# Designing a minibinder against a Streptomyces putative hydrolase

The target is a putative hydrolase from Streptomyces.

Target sequence: MSTPPQSGPDALPTPAQSVLLLIDHQPLPYLYSHRPTTVFGNVLSLAKAAEACRVPTVLTTSTEEHSGPLLQPLQVLFPDRGPITRTVTDPWQDRRVVDAVQATGRKNLVIAGLYTETCVTLSALHAADEGYAVHVVTDACAGVTAEAHELAVRRMALAGVVPVTRAAVGTRWAPHRTRNQQLLATLVPEAGA

Starting binder: MTPEEALQRLLDEARENGFTGEEAFRVMMEILGPEAFSNPSPNLADRFGSEEDLERFLEEALA

Here is the predicted structure of the unmutated complex.
């Protein structure tokens, strides 16, 4: 018997329960995504929260000669590791990715990346099929088009993957108002000073 | 999708998010990295020539 995915305020995993998978945050995927500035701000904020809360984080890239390297702002947050680079579309088809996630011992996989409809969907569905409780941080994902992104989110949700926002994850990881305010302040661009 | 169409979508999103041209340029350079104009992939140098050309373009488009 498997535990169904959880929803609602208390259903989101704590930092101690979670492993974060950041998929293909690279120049070309961003440039051709439907919302590069939104995803950039959100994934940077999510990654800062993961680092501050000591959530194990696995980073991947694909075909770096074509798509570019991991975004430098993300690499700086995790200076003791490089991304796992691959050429196959599905990160979950690379044993090194699967082994890195499994090595954390965490059962709650939190995914953010590009593209929602390809690499993110494939890894989310395979991980869920292997018994992970999978959450996709949809506003830290993007597709080539908004329609492709939204259809992919629906497909993942129908398969039991839980769509979440980076703000919901941030609130769960930093439930105290002062800490949550500090994390949120690093996530939101200044509206003017 | 062409690179020009991709850049136009970025401009539309930046405008929607209230970015100035300088802010949009800074985010784009964080995304692309410091070698974007010396590395042929993702090959933006052919379109804008230089970082200054891209910055000027974004400033004018988001003015």

All structures and effects on binding described here come from computed predictions, not laboratory measurements.

1. Does swapping glutamate 30 to phenylalanine, isoleucine 31 to phenylalanine and proline 34 to histidine leave predicted binding unchanged? Yes, roughly, so the starting design remains the incumbent, the best so far. Binder Phe30 keeps the target's Phe40 and Pro73 and adds Leu71 and Leu187, Phe31 retains the target's Tyr30, Pro36 and Phe40, and His34 meets its Pro69. This greasy patch seems to accommodate rings, but the binder shifts with no net gain.

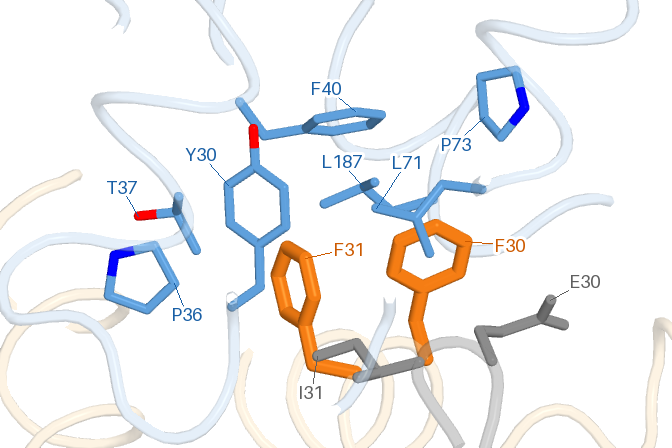
Isoleucine 31 and glutamate 30 to phenylalanine near target Tyr30, Phe40 and Pro73, with old side chains gray, new ones orange and target residues blue. In every panel, a dashed line is a polar contact in that particular model; the description keeps to bonds found in a majority of the models.

2. Does swapping leucine 10 to methionine, methionine 28 to isoleucine and serine 41 to tyrosine impair predicted binding? No, it improves, and this variant becomes the incumbent. Binder Ser41 had no steady partner, whereas Tyr41 lies against the target's Pro27, Ser67 and Gly68. Flexible Met10 adds target Leu31 to its Pro36 contact, while binder position 28 stays unengaged. Covering more surface probably helps, though no swap is isolated.

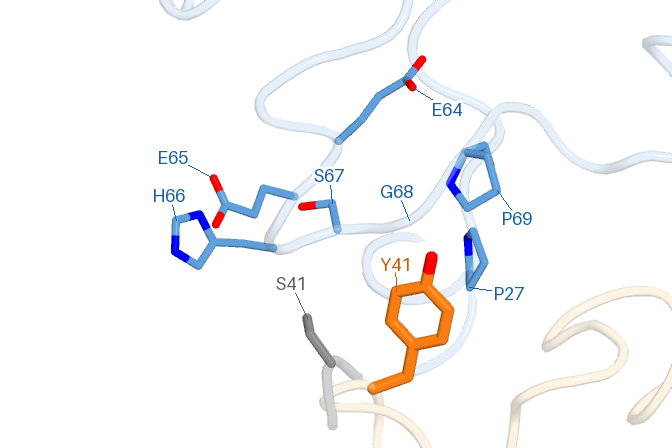
Serine 41 to tyrosine, near target Pro27, Ser67 and Gly68.

3. Glycine 18 to tyrosine, glutamate 30 to serine and tyrosine 41 to glutamine: keep or toss? Either, as predicted binding is about the same, and the incumbent stays. Binder Gln41 loses the ring's contacts and only grazes target His66. Meanwhile, Tyr18 reaches target Val188, and Ser30 trades target Pro73 for Pro189, so gains may offset losses.

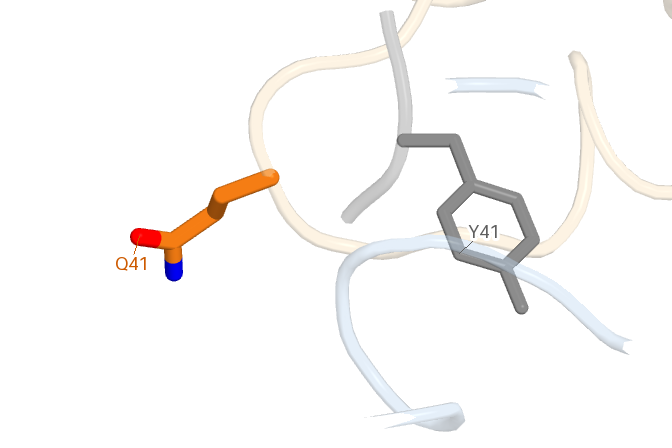
Tyrosine 41 to glutamine, with the old binder laid onto the new pose and no target residue close enough to draw.

4. Does swapping methionine 1 to serine, phenylalanine 19 to lysine and proline 42 to aspartate reduce predicted affinity? Yes, sharply, and the variant cannot be placed reliably. The incumbent's Met1 rests on target Tyr32, Phe19 on Thr37 and Pro189, and Pro42 on Leu28 and Leu31. Polar or charged replacements plausibly suit these largely nonpolar contacts poorly.

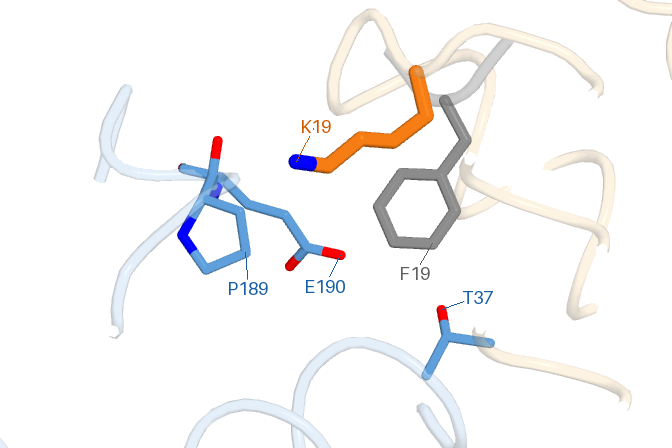
Phenylalanine 19 to lysine, near target Thr37, Pro189 and Glu190.

5. Rate methionine 1 to tyrosine, alanine 6 to tyrosine and phenylalanine 19 to isoleucine: helps, hurts or neutral? It hurts predicted binding badly, leaving no dependable fit. Small Ala6, on the binder's first helix, sits against target Leu31 and Tyr32, where a ring may lack room. The binder's Met1 and Phe19 contacts are also disturbed again, so the cause is uncertain.

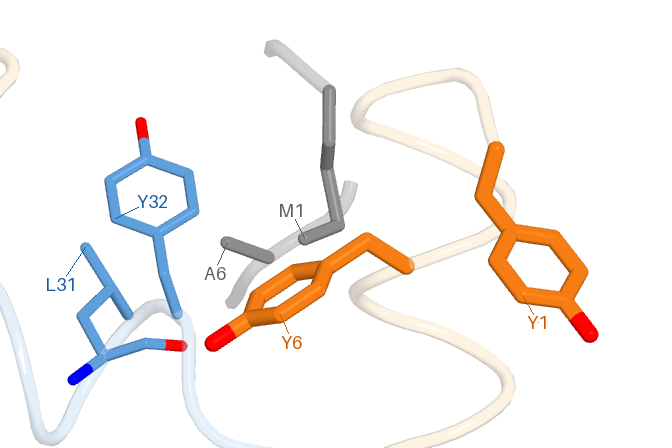
Alanine 6 and methionine 1 to tyrosine, laid onto the incumbent's pose beside target Leu31 and Tyr32.

6. Does swapping glutamate 13 to proline, arginine 26 to alanine and tyrosine 41 to glutamine leave predicted binding unchanged? No, it falls steeply, with no trustworthy complex. Binder Glu13 hydrogen-bonds to the backbone and side chains of target Thr37 and Thr38. Proline cannot do this and may bend the helix. It is the leading suspect, since binder Arg26 has no steady contact and Gln41 was tolerated in variant 3.

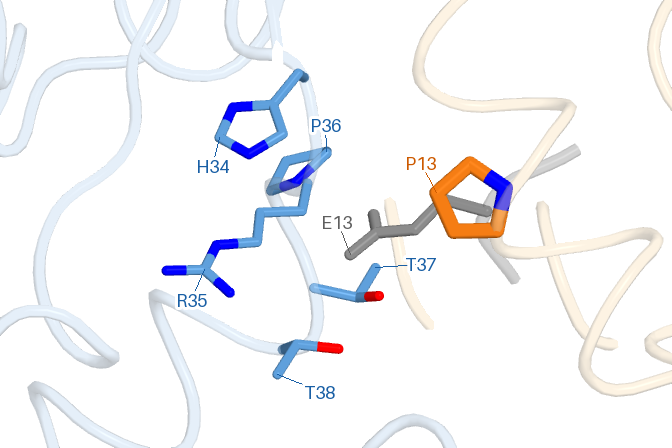
Glutamate 13 to proline, near target Arg35, Thr37 and Thr38.

7. Does swapping glutamate 13 to aspartate, isoleucine 31 to arginine and tyrosine 41 to tryptophan impair predicted binding? Yes, severely, and the binder's placement becomes uncertain. Shorter Asp13 may not reach the target's threonines, while Arg31 would push a charge among the target's Tyr30, Pro36 and Phe40. Either could matter, as could the bulk of binder Trp41.

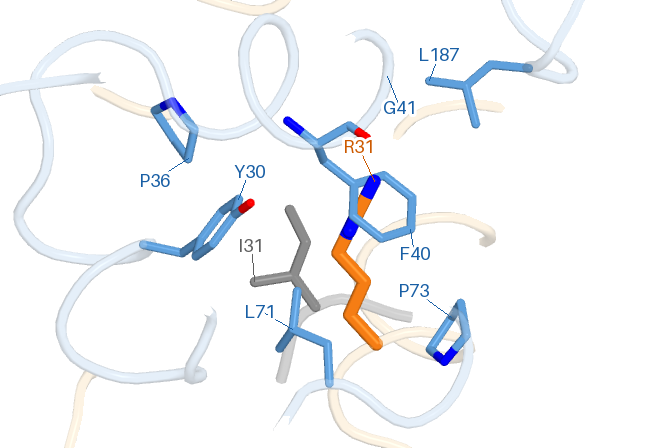
Isoleucine 31 to arginine, laid onto the incumbent's pose near target Tyr30, Pro36 and Phe40.

8. Glycine 18 to alanine, arginine 26 to tyrosine and valine 27 to phenylalanine: keep or toss? Toss, because predicted binding worsens. Binder Ala18 stays unengaged, Tyr26 gains target Val188 and Pro189, and Phe27 adds target Pro36 to Thr37 and Phe40. However, binder Ile31 loses target Pro36, and Tyr41 loses target Pro27 and Ser67. The new rings may displace more useful contacts.

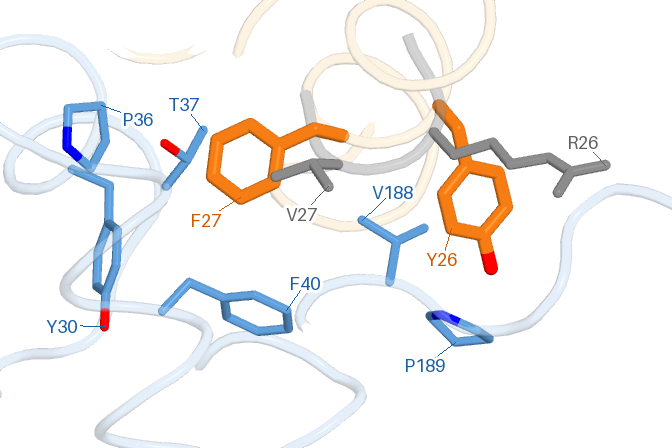
Valine 27 to phenylalanine and arginine 26 to tyrosine, near target Pro36, Phe40 and Val188.

9. Does swapping arginine 9 to phenylalanine, glutamate 23 to leucine and leucine 32 to glutamine reduce predicted affinity? Yes, greatly, and no credible arrangement emerges. Binder Arg9 hydrogen-bonds to the backbone of target Tyr32, Ser33 and Val144, which a phenyl ring cannot do. That loss is the likeliest cause, as binder Glu23 has no steady partner and Leu32 only brushes the target.

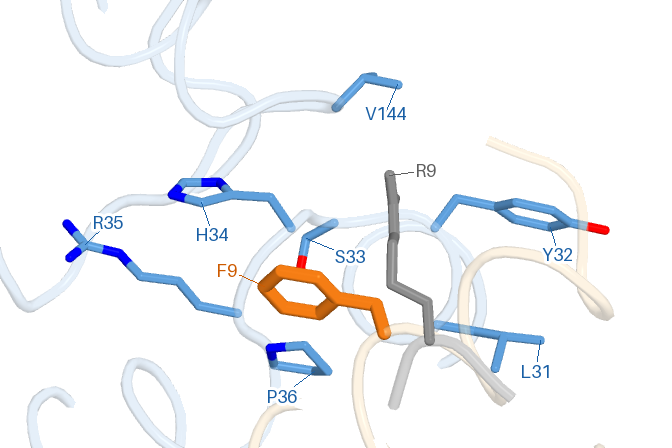
Arginine 9 to phenylalanine, laid onto the incumbent's pose near target Tyr32, Ser33 and Val144.

10. Rate arginine 9 to glutamate, isoleucine 31 to valine and proline 40 to arginine: helps, hurts or neutral? It hurts predicted binding heavily, with no reliable docking. Binder Glu9 cannot donate hydrogen bonds to backbone carbonyls as arginine can, and Val31 may underfill the patch by target Phe40. Binder Pro40 hardly meets target Glu65, but may shape its own loop.

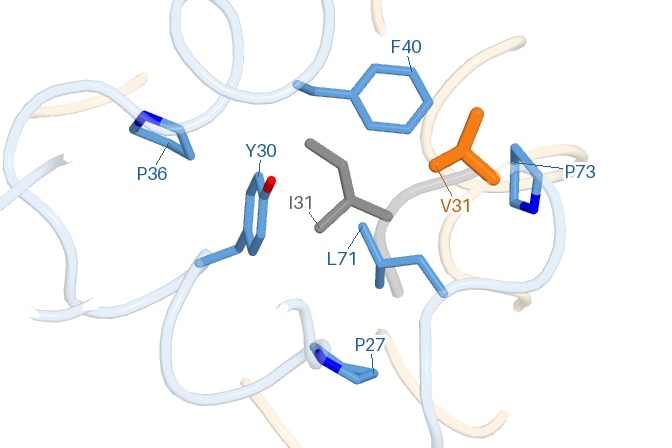
Isoleucine 31 to valine, laid onto the incumbent's pose near target Tyr30, Pro36 and Phe40.

11. Does swapping valine 27 to lysine and proline 42 to isoleucine leave predicted binding unchanged? No, it goes up, making this the incumbent. Binder Lys27 keeps target Thr37, gives up Phe40 and forms a salt bridge with Glu190. Ile42 adds target Pro27 to Leu28 and Leu31. As the binder shifts, its Leu32 and Glu35 also settle against Pro27. Charge pairing and fuller nonpolar coverage may both contribute.

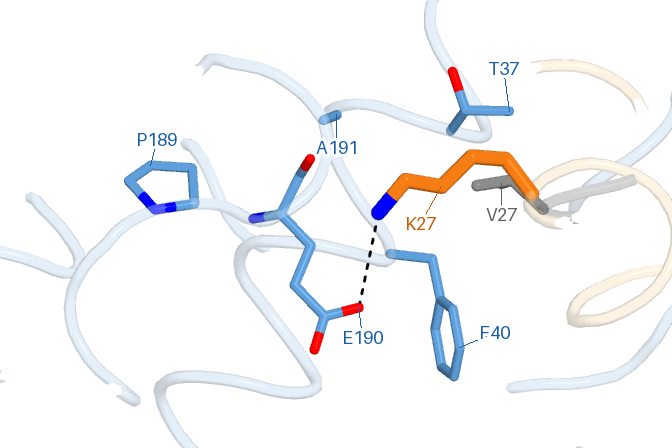
Valine 27 to lysine, near target Thr37, Phe40 and Glu190.

12. Does swapping glutamate 30 to aspartate, glutamate 35 to proline and arginine 47 to valine impair predicted binding? Yes, it is impaired, and the incumbent stays. Binder Asp30 avoids the like charge of target Glu190 but loses Phe40, keeping only Pro73. Binder Pro35 loses target Gly68, while position 47 touches nothing steadily. Thinner packing may contribute.

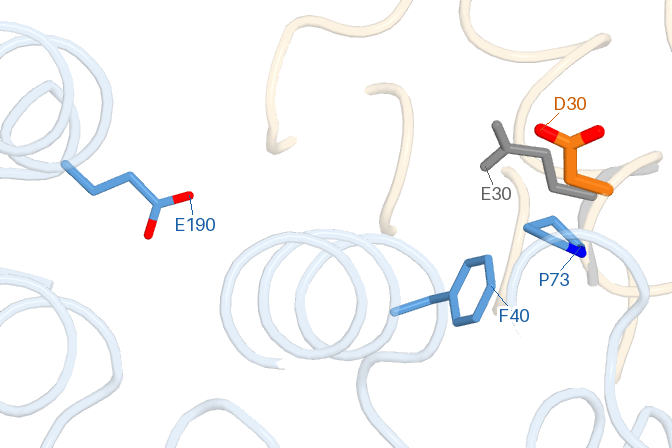
Glutamate 30 to aspartate, near target Phe40, Pro73 and Glu190.

13. Arginine 9 to lysine, glutamate 13 to serine and isoleucine 42 to valine: keep or toss? Toss, as predicted binding collapses and the fit is unresolved. Binder Lys9 keeps the charge but lacks arginine's broad hydrogen-bonding head. Ser13 is probably too short to bridge target Thr37 and Thr38, and Val42 offers less surface to the target's leucines.

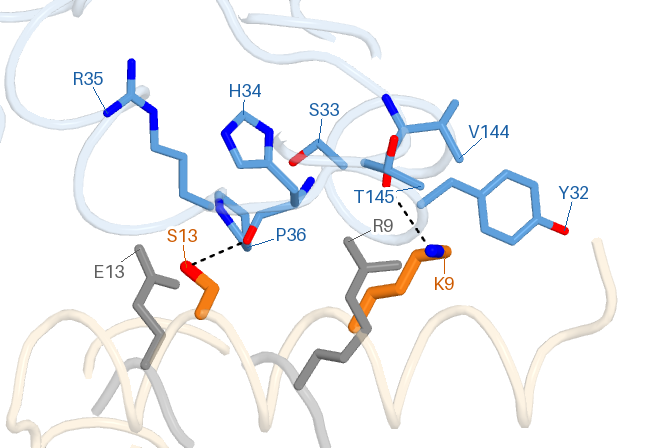
Glutamate 13 to serine and arginine 9 to lysine, near target Ser33, Arg35 and Val144.

14. Does swapping glutamate 30 to aspartate and arginine 47 to valine reduce predicted affinity? Yes, it seems to decrease, so variant 12's proline is not needed for a drop. Binder Asp30 again loses target Phe40. Position 47 stays clear of the target, though valine could unsettle the binder's own helix. The effects cannot be separated here.

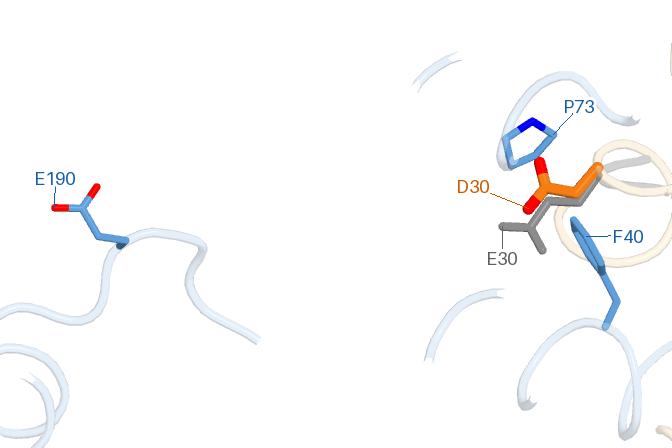
Glutamate 30 to aspartate, beside target Phe40, Pro73 and Glu190.

15. Rate glutamate 13 to aspartate and leucine 32 to glutamine: helps, hurts or neutral? It hurts predicted binding greatly, leaving no convincing complex. Binder Asp13 retains the charge, suggesting that reach toward target Thr37 and Thr38 matters. However, Gln32 also puts a polar group against target Pro27 and Leu31, so the blame may be shared.

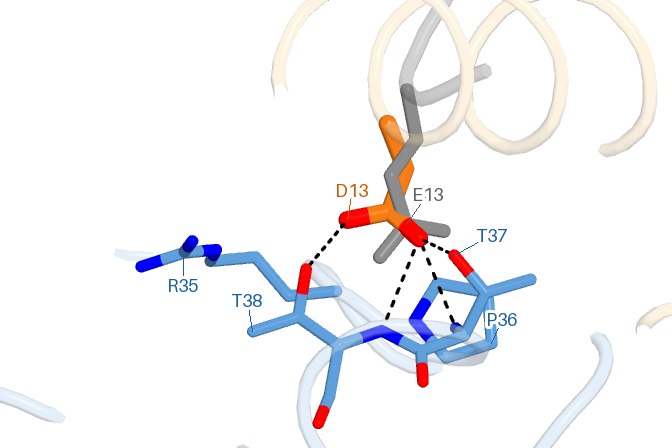
Glutamate 13 to aspartate, near target Arg35, Thr37 and Thr38.

16. Does swapping asparagine 17 to alanine, glutamate 30 to aspartate and aspartate 53 to asparagine leave predicted binding unchanged? No, it rises, and this variant takes over as incumbent. Binder Ala17 gives up a hydrogen bond to target Thr38, but Ala14 now meets target Thr37, Met10 regains Leu31 and Arg9 regains the Tyr32 backbone. The first helix may sit better, while binder Asn53 makes no steady contact. Asp30 behaves as before, so the earlier drops may reflect Val47, or a cost that is outweighed here.

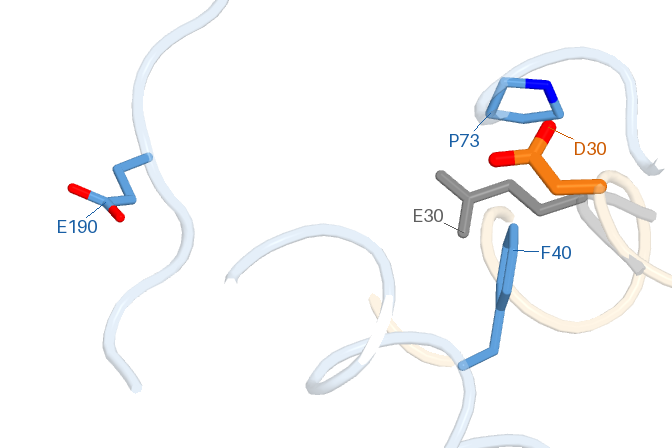
Glutamate 30 to aspartate, with target Phe40, Pro73 and Glu190.

17. Does swapping arginine 9 to methionine, glutamate 13 to serine and tyrosine 41 to phenylalanine impair predicted binding? Yes, drastically, and no placement is dependable. Binder Met9 and Ser13 probably dismantle the hydrogen bonds around target Ser33 and Thr37. Phe41 removes only the hydroxyl from a ring lying against target Leu28 and His66, and seems less suspect.

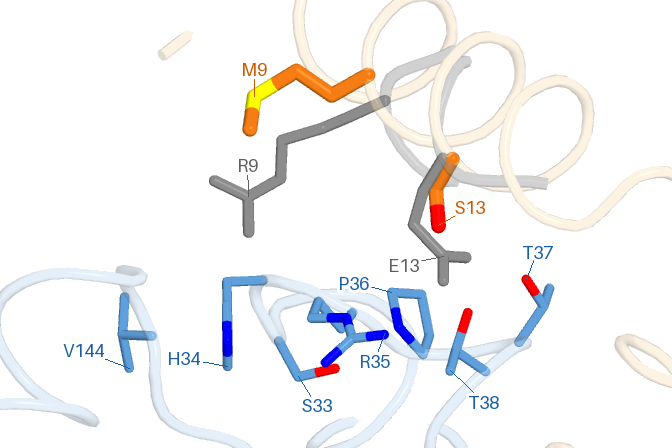
Glutamate 13 to serine and arginine 9 to methionine, laid onto the incumbent's pose near target Ser33, Thr37 and Val144.

The best design is variant 16, which carries forward the swaps of variants 2 and 11. It has a confidently modelled interface and is predicted to bind far better than the start.

Final binder: MTPEEALQRMLDEAREAGFTGEEAFRKIMDILGPEAFSNPYINLADRFGSEENLERFLEEALA

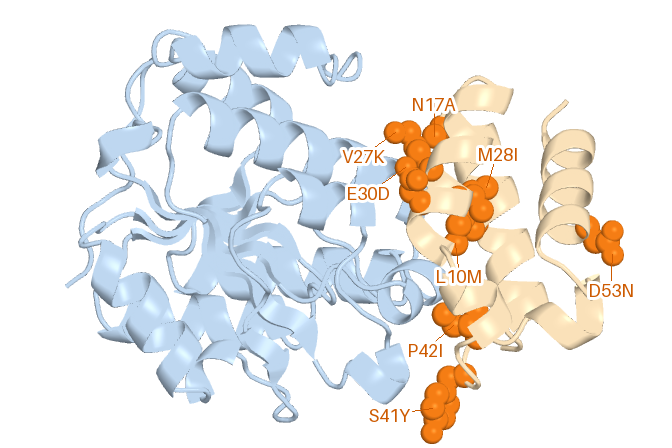
The final complex, with the target pale blue, the binder pale orange and side chains that differ from the start as orange spheres.

The predictions favor a binder with long polar anchors on its first helix: Arg9 for the backbone of target Tyr32, Ser33 and Val144, and Glu13 for target Thr37 and Thr38. Every variant replacing either fares far worse, even with charge preserved, though always alongside other swaps.

Around these anchors, the predictions favor nonpolar contact. Binder Met1, small Ala6 and Met10 cover target Leu31 and Tyr32, Phe19 covers the threonines, and Ile31 fills the patch of target Tyr30, Pro36 and Phe40. Binder Tyr41 and Ile42 extend the interface across target Pro27, Leu28 and His66. Lys27 accompanies a gain, although its salt bridge is absent from the final model, and position 30 accepts varied side chains. The changes to avoid appear to be shortening the anchors, putting charge into the nonpolar patches, and adding bulk at binder positions 6 or 27.